The target is a DUF2470 domain-containing protein from an unclassified Microcoleus.

Target sequence: MSEKFSTEISDRICTHMNDDHASAVVLYAQAYGGKPEATSAQMLAIDANGMDLTAQVNGETVPVRVKFVGVSRGVAIAL

Starting antibody Fv, numbered sequentially along its heavy (H:) and light (L:) chains: VH: QVQLQESGAEVMKPGASVKISCKATGYSILDHAMEWMKQRPGGGLEYIGEINVRGGRTYYNEKFKGKATFTADTSSNTAYMQLSSLTSEDSAVYYCARNNVGYYYWGQGTTLTVSS VL: DIELTQSPATLSVTPGDSVSLSCRASQSVSNFLHWYQQKSHEPPRLLIKYATTSASGIPSRFSGSGSGTDFTLSINSVETEDFGMYFCGQSKRRPSTFGGGTKLEIK

The predicted pose of the binder on its target:
């Protein structure tokens, strides 16, 4: 069971990432989400174990789950 | 804070072209695609397409290919939509918007009236 | 293109009533369906994203449900500020498309 962030905290992080680090979110979908052809992406939620993204792939929006590995949980994307 | 400011209302004759601007403040247009919508009297919304400035890509809804052309000027942080060969069917309110997990950020709208 | 059909076209209610607005997609959009409110001479305002998630700052009386092809926006105890137009929009497949809208008006 993943550790739950509050909805407020997750929304703040996702808003920040989508507003200020959109290029990084696309790279997460491409590099860690298995969607190398993604042309855009958005972060919808983040928890202690990873993040939920959506990505634009060939004219369709697809869900993407990216799991944090071990020590990277503490790095927390642009917090 | 993020704002999208569109150019003012336009009254144009059939056959002319018009260029609507959308100036962004609070972020760089290099970092987020700009999307464009048309809303006719009666309320229906239509997606025209989008410009991804950093990626150098545009997408046009098939209904608007040949009608709409997107450009951008990064030095003024402004996106543009040109509508060509205007007809009365082009009379509408036009919005620029930024999709940020839904369309949170919209311009105020540009009213275009095409009349003889 | 994915067609979105909203019903009813008009809903006439008294403040305090609870209502449901329908949006149907011509093919599955999964949960990539969003609800917008629009008042006269204003741009649309996002209410519900991804079928069920309230946008920031939206009153709790608004809720969304559904997935796939059938979606509902519920307004519990309508307030006078809620009168206006309501649209659904899908982001599953380009081009993004919108429903024709439901007008919520005072009875």
């Amino acid at each position: 069971m993943s550790e739950k962030f509050s909805t407020e905290i997750s929304d703040r992080i996702c808003t920040h990432m989508n507003d200020d680090h959109a290029s990084a979110v696309v790279l997460y979908a491409q590099a860690y989400g298995g969607k190398p052809e993604a042309t855009s992406a958005q972060m919808l939620a983040i928890d202690a174990n990873g993040m939920d993204l959506t990505a634009q792939v060939n004219g369709e929006t697809v869900p993407v789950r990216v799991k944090f590995v071990g020590v990277s949980r503490g790095v927390a994307i642009a917090l | 804070q993020v704002q999208l400011q569109e150019s003012g209302a336009e009254v144009m004759k059939p056959g002319a072209s018009v260029k609507i601007s959308c100036k962004a403040t609070g972020y760089s247009i290099l970092d987020h695609a700009m999307e464009w919508m048309k809303q006719r009297p009666g309320g229906g919304l239509e997606y025209i397409g989008e410009i991804n400035v950093r990626g150098g890509r545009t997408y046009y809804n098939e209904k608007f290919k040949g009608k709409a052309t997107f450009t951008a000027d990064t030095s003024s942080n402004t996106a543009y939509m040109q509508l060509s060969s205007l007809t009365s069917e082009d009379s509408a309110v036009y919005y620029c918007a930024r999709n940020n997990v839904g369309y949170y950020y919209w311009g105020q709208g540009t009213t275009l009236t095409v009349s003889s | 293109d994915i067609e979105l059909t909203q019903s009813p076209a008009t809903l006439s209610v008294t403040p305090g009533d609870s209502v449901s607005l329908s949006c149907r997609a011509s093919q599955s959009v999964s949960n990539f369906l969003h609800w917008y409110q629009q008042k006269s001479h204003e741009p649309p305002r996002l209410l519900i994203k991804y079928a069920t998630t309230s946008a920031s700052g939206i009153p709790s009386r608004f809720s969304g449900s559904g997935s796939g092809t059938d979606f509902t926006l519920s307004i519990n105890s309508v307030e006078t500020e809620d009168f206006g137009m309501y649209f659904c929009g899908q982001s599953k497949r380009r081009p993004s498309t919108f429903g024709g809208g439901t007008k919520l008006e005072i009875k």

All structures and effects on binding described here come from a computer model, not from measurement.

Q: How does the starting antibody respond to H:T58I/L:F32L/L:R93K?

A: These mutations are expected to reduce affinity. In the parent, L:F32 rests against target T54, T61 and P63, L:R93 forms a salt bridge with target E60, and H:T58 has no lasting contact. The variant cannot be placed reliably. Leucine may cover this surface less well than a flat ring, though lysine's shorter reach could also matter. The parent stays.

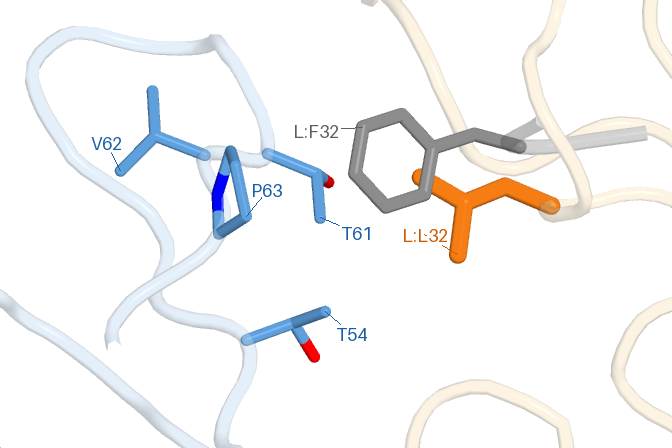
L:F32L by target T54, T61, V62 and P63, with the old side chain gray, the new one orange and the target blue. Dashes in these pictures mark polar contacts in a single prediction; the discussion ignores those that don't recur across predictions.

Q: What about L:S30K/L:F32L/L:R93K?

A: By the model, this variant is less likely to bind, and it is dropped. L:S30 in CDR-L1 has no stable contact to lose, yet the binding mode again becomes uncertain. Suspicion falls on the shared L:F32L/L:R93K pair.

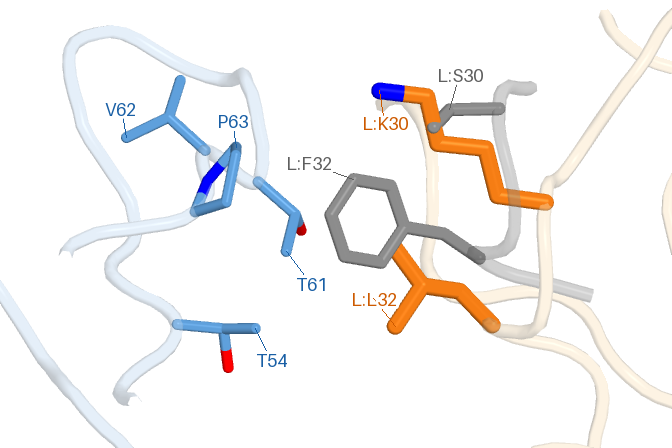
L:F32L and L:S30K near target T54, T61, V62 and P63.

Q: What comes of H:N100G/L:F32E/L:R94Y?

A: Lower affinity is expected, so the parent remains. H:N100 only grazes target N18, D19 and Q42, while L:R94 lies against target G59 and shares a backbone hydrogen bond with it. No dependable complex emerges. One plausible cost is putting charged glutamate where the L:F32 ring covers uncharged residues.

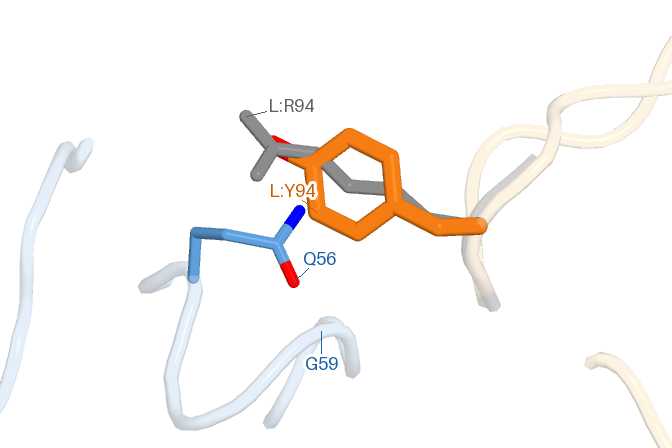
L:R94Y laid onto the parent's pose, with target Q56 and G59.

Q: How does L:F32L/L:S54L/L:R93K fare?

A: It is less likely to bind, by the model, and is set aside with its position unresolved. L:S54 in CDR-L2 has no steady contact. The same pair has now fared poorly with three different companions, which implicates the ring at L:32, the arginine facing target E60, or both.

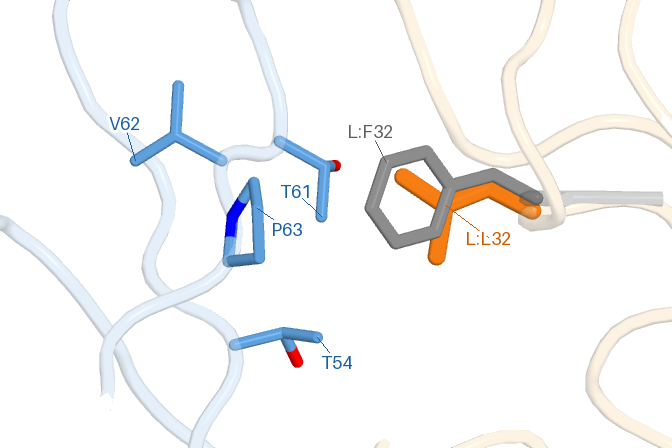
L:F32L laid onto the parent's pose, with target T54, T61, V62 and P63.

Q: What is the effect of H:R54A/H:N99H/L:Y50Q?

A: The combination is expected to reduce affinity and is not kept. H:R54 has no regular partner, H:N99 hydrogen-bonds to target Q42 through its backbone, and L:Y50 leans on target L44 and T54. The variant's placement is uncertain, perhaps because glutamine offers that leucine less nonpolar surface, or because histidine crowds CDR-H3.

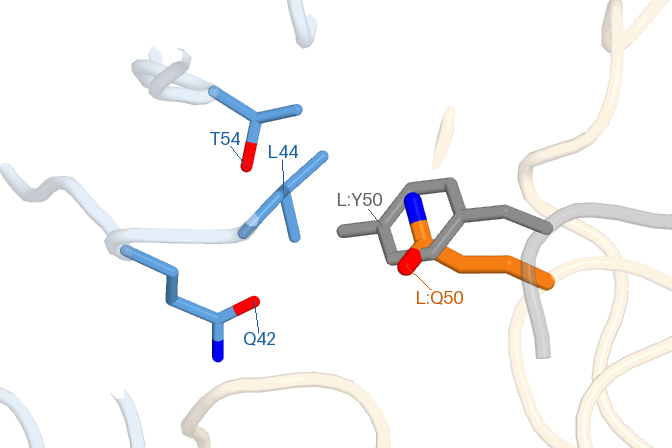
L:Y50Q beside target Q42, L44 and T54.

Q: And H:R98I/H:Y105T/L:Y50R?

A: The model makes binding less likely and finds no convincing arrangement, leaving the parent in place. Isoleucine cannot reproduce the salt bridge from H:R98 to target D19, a residue H:Y105 only brushes. L:Y50R also puts a charge beside hydrophobic target L44. Either could contribute.

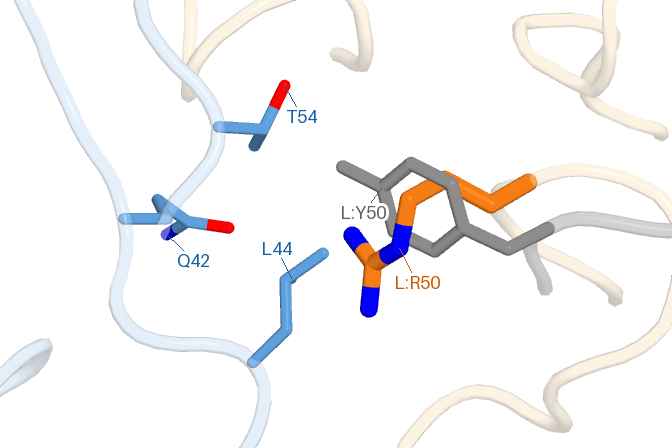
L:Y50R beside target Q42, L44 and T54.

Q: What happens with L:F32Y/L:S54L/L:R94K?

A: This set is expected to enhance affinity and becomes the parent. Tyrosine keeps a ring against target T54 and T61, though the P63 contact goes, as does that between L:Y50 and target T54. L:K94 holds target G59 just as arginine did, and L:L54 has no steady contact. These contacts do not explain the gain, but a hydroxyl plausibly suits a surface lined with threonines.

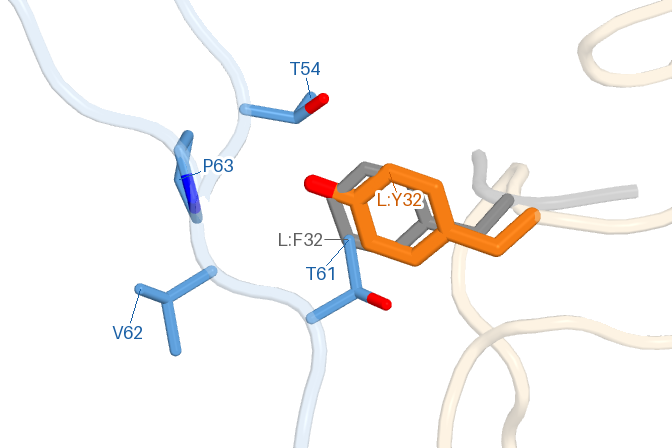
L:F32Y with target T54, T61, V62 and P63.

Q: Where does H:R57T/L:Y32M/L:R93H lead?

A: To a large expected drop in affinity, so it is discarded. In the parent, H:R57 touches target T39, L:Y32 covers target T54 and T61, and L:R93 pairs with target E60. The variant has no trustworthy placement. Methionine lacks the ring, and short, mostly neutral histidine is probably a poor partner for glutamate.

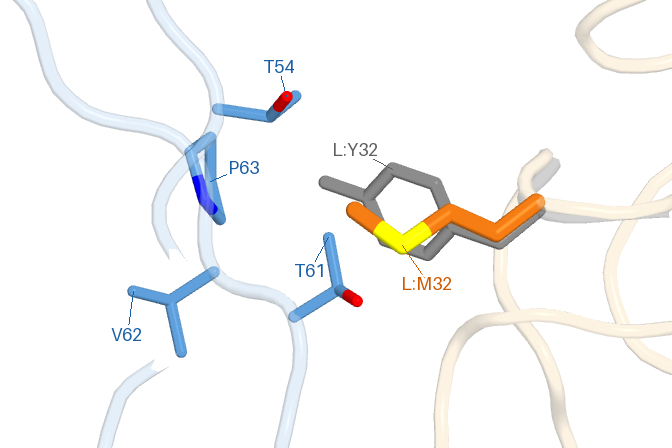
L:Y32M laid onto the parent's pose, with target T54, T61, V62 and P63.

Q: What does H:N100P/L:K92A/L:R93F do?

A: It makes binding much less likely, by the model, and the parent stands. H:N100 hydrogen-bonds to target D19 in this parent, and L:K92 to the backbone of target T61. With no reliable complex, the cause is a matter of inference: proline may distort CDR-H3, and phenylalanine cannot form the salt bridge to target E60.

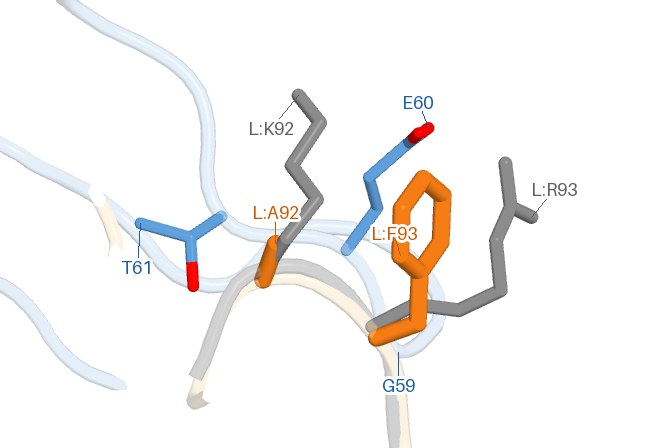
L:K92A and L:R93F laid onto the parent's pose, with target G59, E60 and T61.

Q: How about H:R98T/H:N100E/L:Y50N?

A: Affinity is expected to fall sharply, and the variant, whose position is unresolved, is dropped. H:R98 and H:N100 both engage target D19. The mutations remove the positive partner and add a negative charge that could repel the aspartate. Asparagine at L:50 also gives up the ring against target L44.

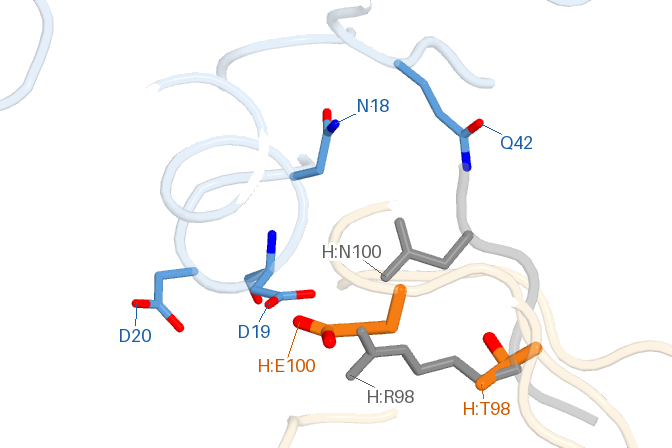
H:N100E and H:R98T laid onto the parent's pose, with target N18, D19, D20 and Q42.

Q: What follows from H:H32S/H:R98G/L:S91Y?

A: By the model, binding is far less likely, and nothing is carried forward. H:H32 rests on target D19 and hydrogen-bonds to its backbone, so shrinking both it and H:R98 probably leaves that helix poorly held. L:S91 reaches target T61 through its backbone, and tyrosine may be too bulky there. No clear binding mode is available to check this.

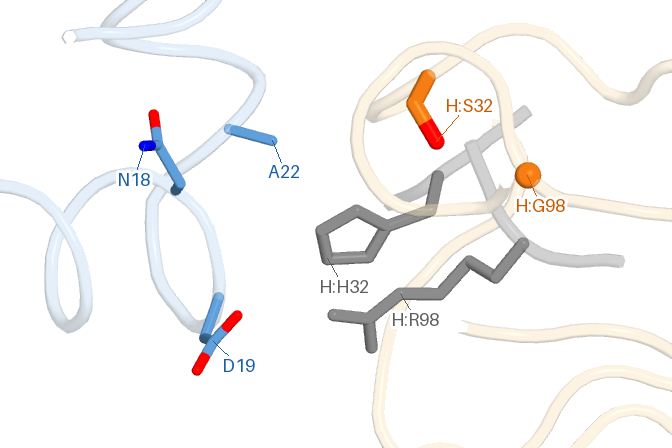
H:H32S and H:R98G near target N18, D19 and A22.

Q: What is predicted for H:R57G/L:Y32D/L:S91K?

A: A steep reduction in affinity is expected, so the parent is retained. Glycine removes the side chain touching target T39, aspartate replaces the ring on target T54 and T61, and lysine adds length and charge at L:91. The model cannot settle on a placement, possibly because both light-chain mutations disturb the same patch.

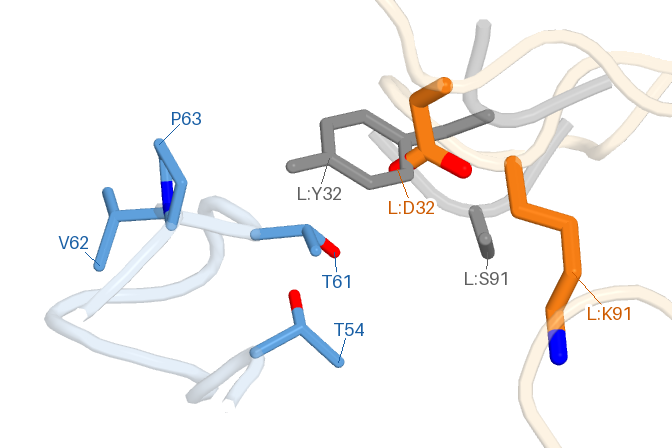
L:Y32D and L:S91K near target T54, T61, V62 and P63.

Q: What results from H:G26R/H:R54F/H:G55V?

A: The variant is more likely to bind, by the model, and takes over as parent. Where H:R54 merely skimmed target S23, phenylalanine lies against S23, V26 and L27, a largely nonpolar helix face well suited to a ring. H:V55 adds a contact with target T39, while H:R26 has no lasting partner.

The antibody also shifts. H:D31 and H:N52 gain hydrogen bonds to target S23 and S40, respectively, H:H32 moves from target D19 to A22, and H:N100 loses its bond to D19. The new CDR-H2 packing is the likeliest benefit, though no mutation is tested alone.

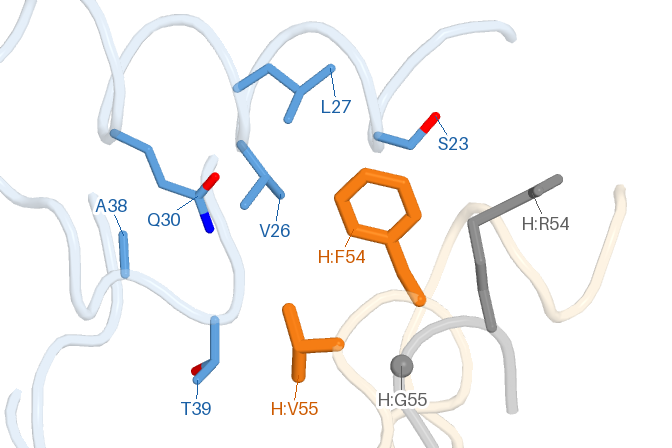
H:R54F and H:G55V with target S23, V26, L27, Q30, A38 and T39.

Q: How does H:R57K/H:N99G/L:S91G compare?

A: Enhanced affinity is expected, making this the new parent. H:K57 gives up the salt bridge that arginine has by now formed with target E37 and only brushes target T39. H:G99 loses a hydrogen bond to target Q56, while L:G91 keeps its backbone bond to target T61. Elsewhere, L:K94 gains contact with target Q56, and L:R93 loses packing against target E60 but retains the salt bridge. The contacts do not account for the improvement; the glycines may let the loops settle more comfortably.

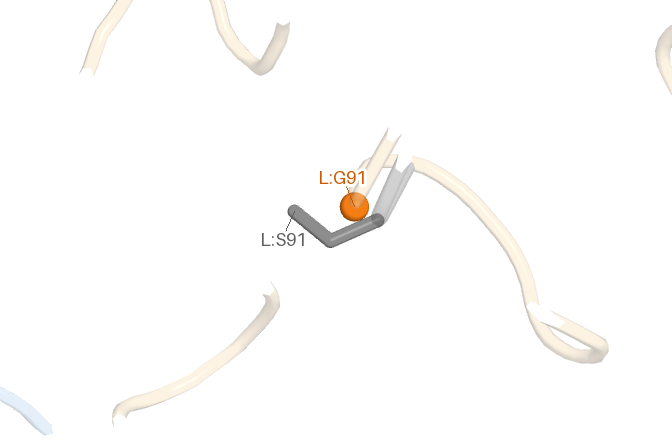
L:S91G, with no target residue close enough to be drawn.

Q: What about H:N100Q/L:Y50I/L:K94L?

A: These are expected to reduce affinity greatly and are not adopted. H:Q100 sits more fully against target Q42 than asparagine did, and L:L94 preserves lysine's contacts with target Q56 and G59. However, L:I50 loses target L44, and H:V101 loses target S40, A41 and T54. The damage plausibly lies in this reduced packing against the target's strands.

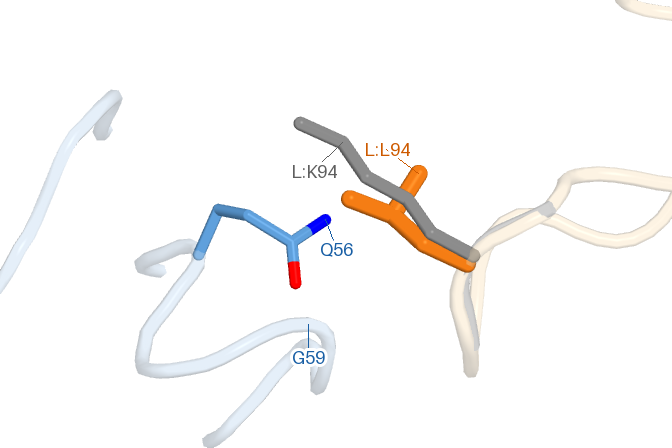
L:K94L beside target Q56 and G59.

Q: What does H:H32T/H:F54V/L:Y32F bring?

A: It is far less likely to bind, by the model, so the parent stays. H:V54 no longer reaches target S23, V26 or L27. H:T32 loses histidine's hydrogen bond to the target N18 backbone and hardly meets A22, and H:D31 lets go of target S23. L:F32 touches target T54 and T61 but lacks the hydrogen bond tyrosine makes to T54 in this parent. New bonds from H:R98 to the target N18 backbone and H:N100 to target Q42 evidently do not compensate. A weakened hold on the helix is a reasonable explanation.

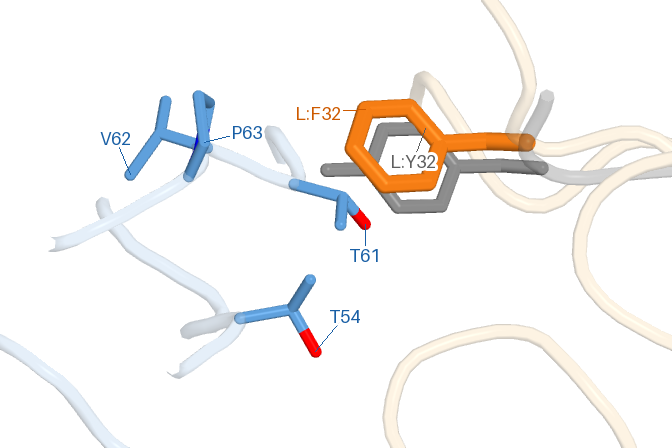
L:Y32F with target T54, T61, V62 and P63.

Q: Which design ranks highest overall?

A: The one carrying H:G26R/H:R54F/H:G55V/H:R57K/H:N99G and L:F32Y/L:S54L/L:S91G/L:R94K. Its interface is modelled with confidence, and it is predicted to be far more likely to bind than the starting antibody.

Final sequence: VH: QVQLQESGAEVMKPGASVKISCKATRYSILDHAMEWMKQRPGGGLEYIGEINVFVGKTYYNEKFKGKATFTADTSSNTAYMQLSSLTSEDSAVYYCARGNVGYYYWGQGTTLTVSS VL: DIELTQSPATLSVTPGDSVSLSCRASQSVSNYLHWYQQKSHEPPRLLIKYATTLASGIPSRFSGSGSGTDFTLSINSVETEDFGMYFCGQGKRKPSTFGGGTKLEIK

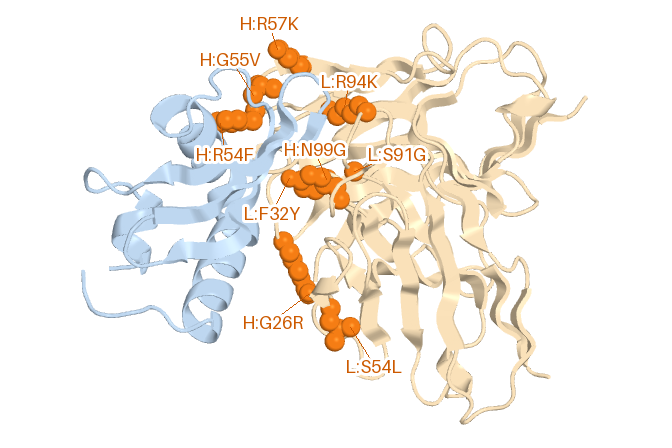
The final complex, with the target pale blue, the binder pale orange and side chains that differ from the start as orange spheres.

Q: What does this target want from a binder?

A: On the helical side, the predictions favor a large hydrophobic ring at H:54 against target S23, V26 and L27, and arginine at H:98 for target D19. They also favor polar partners at H:D31 and H:H32, which bond to target S23 and the N18 backbone.

Along the strands, H:N52 and H:V55 hold target T39, compact H:V101 nestles among target S40, A41, Q42, T54 and A55, and H:Y103 bonds to target Q42. Tyrosines are favored at L:32, for target T54 and T61, and at L:50, for target L44. CDR-L3 supplies backbone hydrogen bonds from L:G91, L:K92 and L:K94 to target T61 and G59, plus arginine at L:93 for target E60.

The predictions disfavor losing the rings at L:32, L:50 or H:54, replacing the arginines at H:98 or L:93, shrinking H:H32, changing H:N100, and adding bulk at L:91 or H:99, where the best design has glycine. Because mutations always come in groups, these preferences are patterns across variants, and no single substitution is shown to be responsible.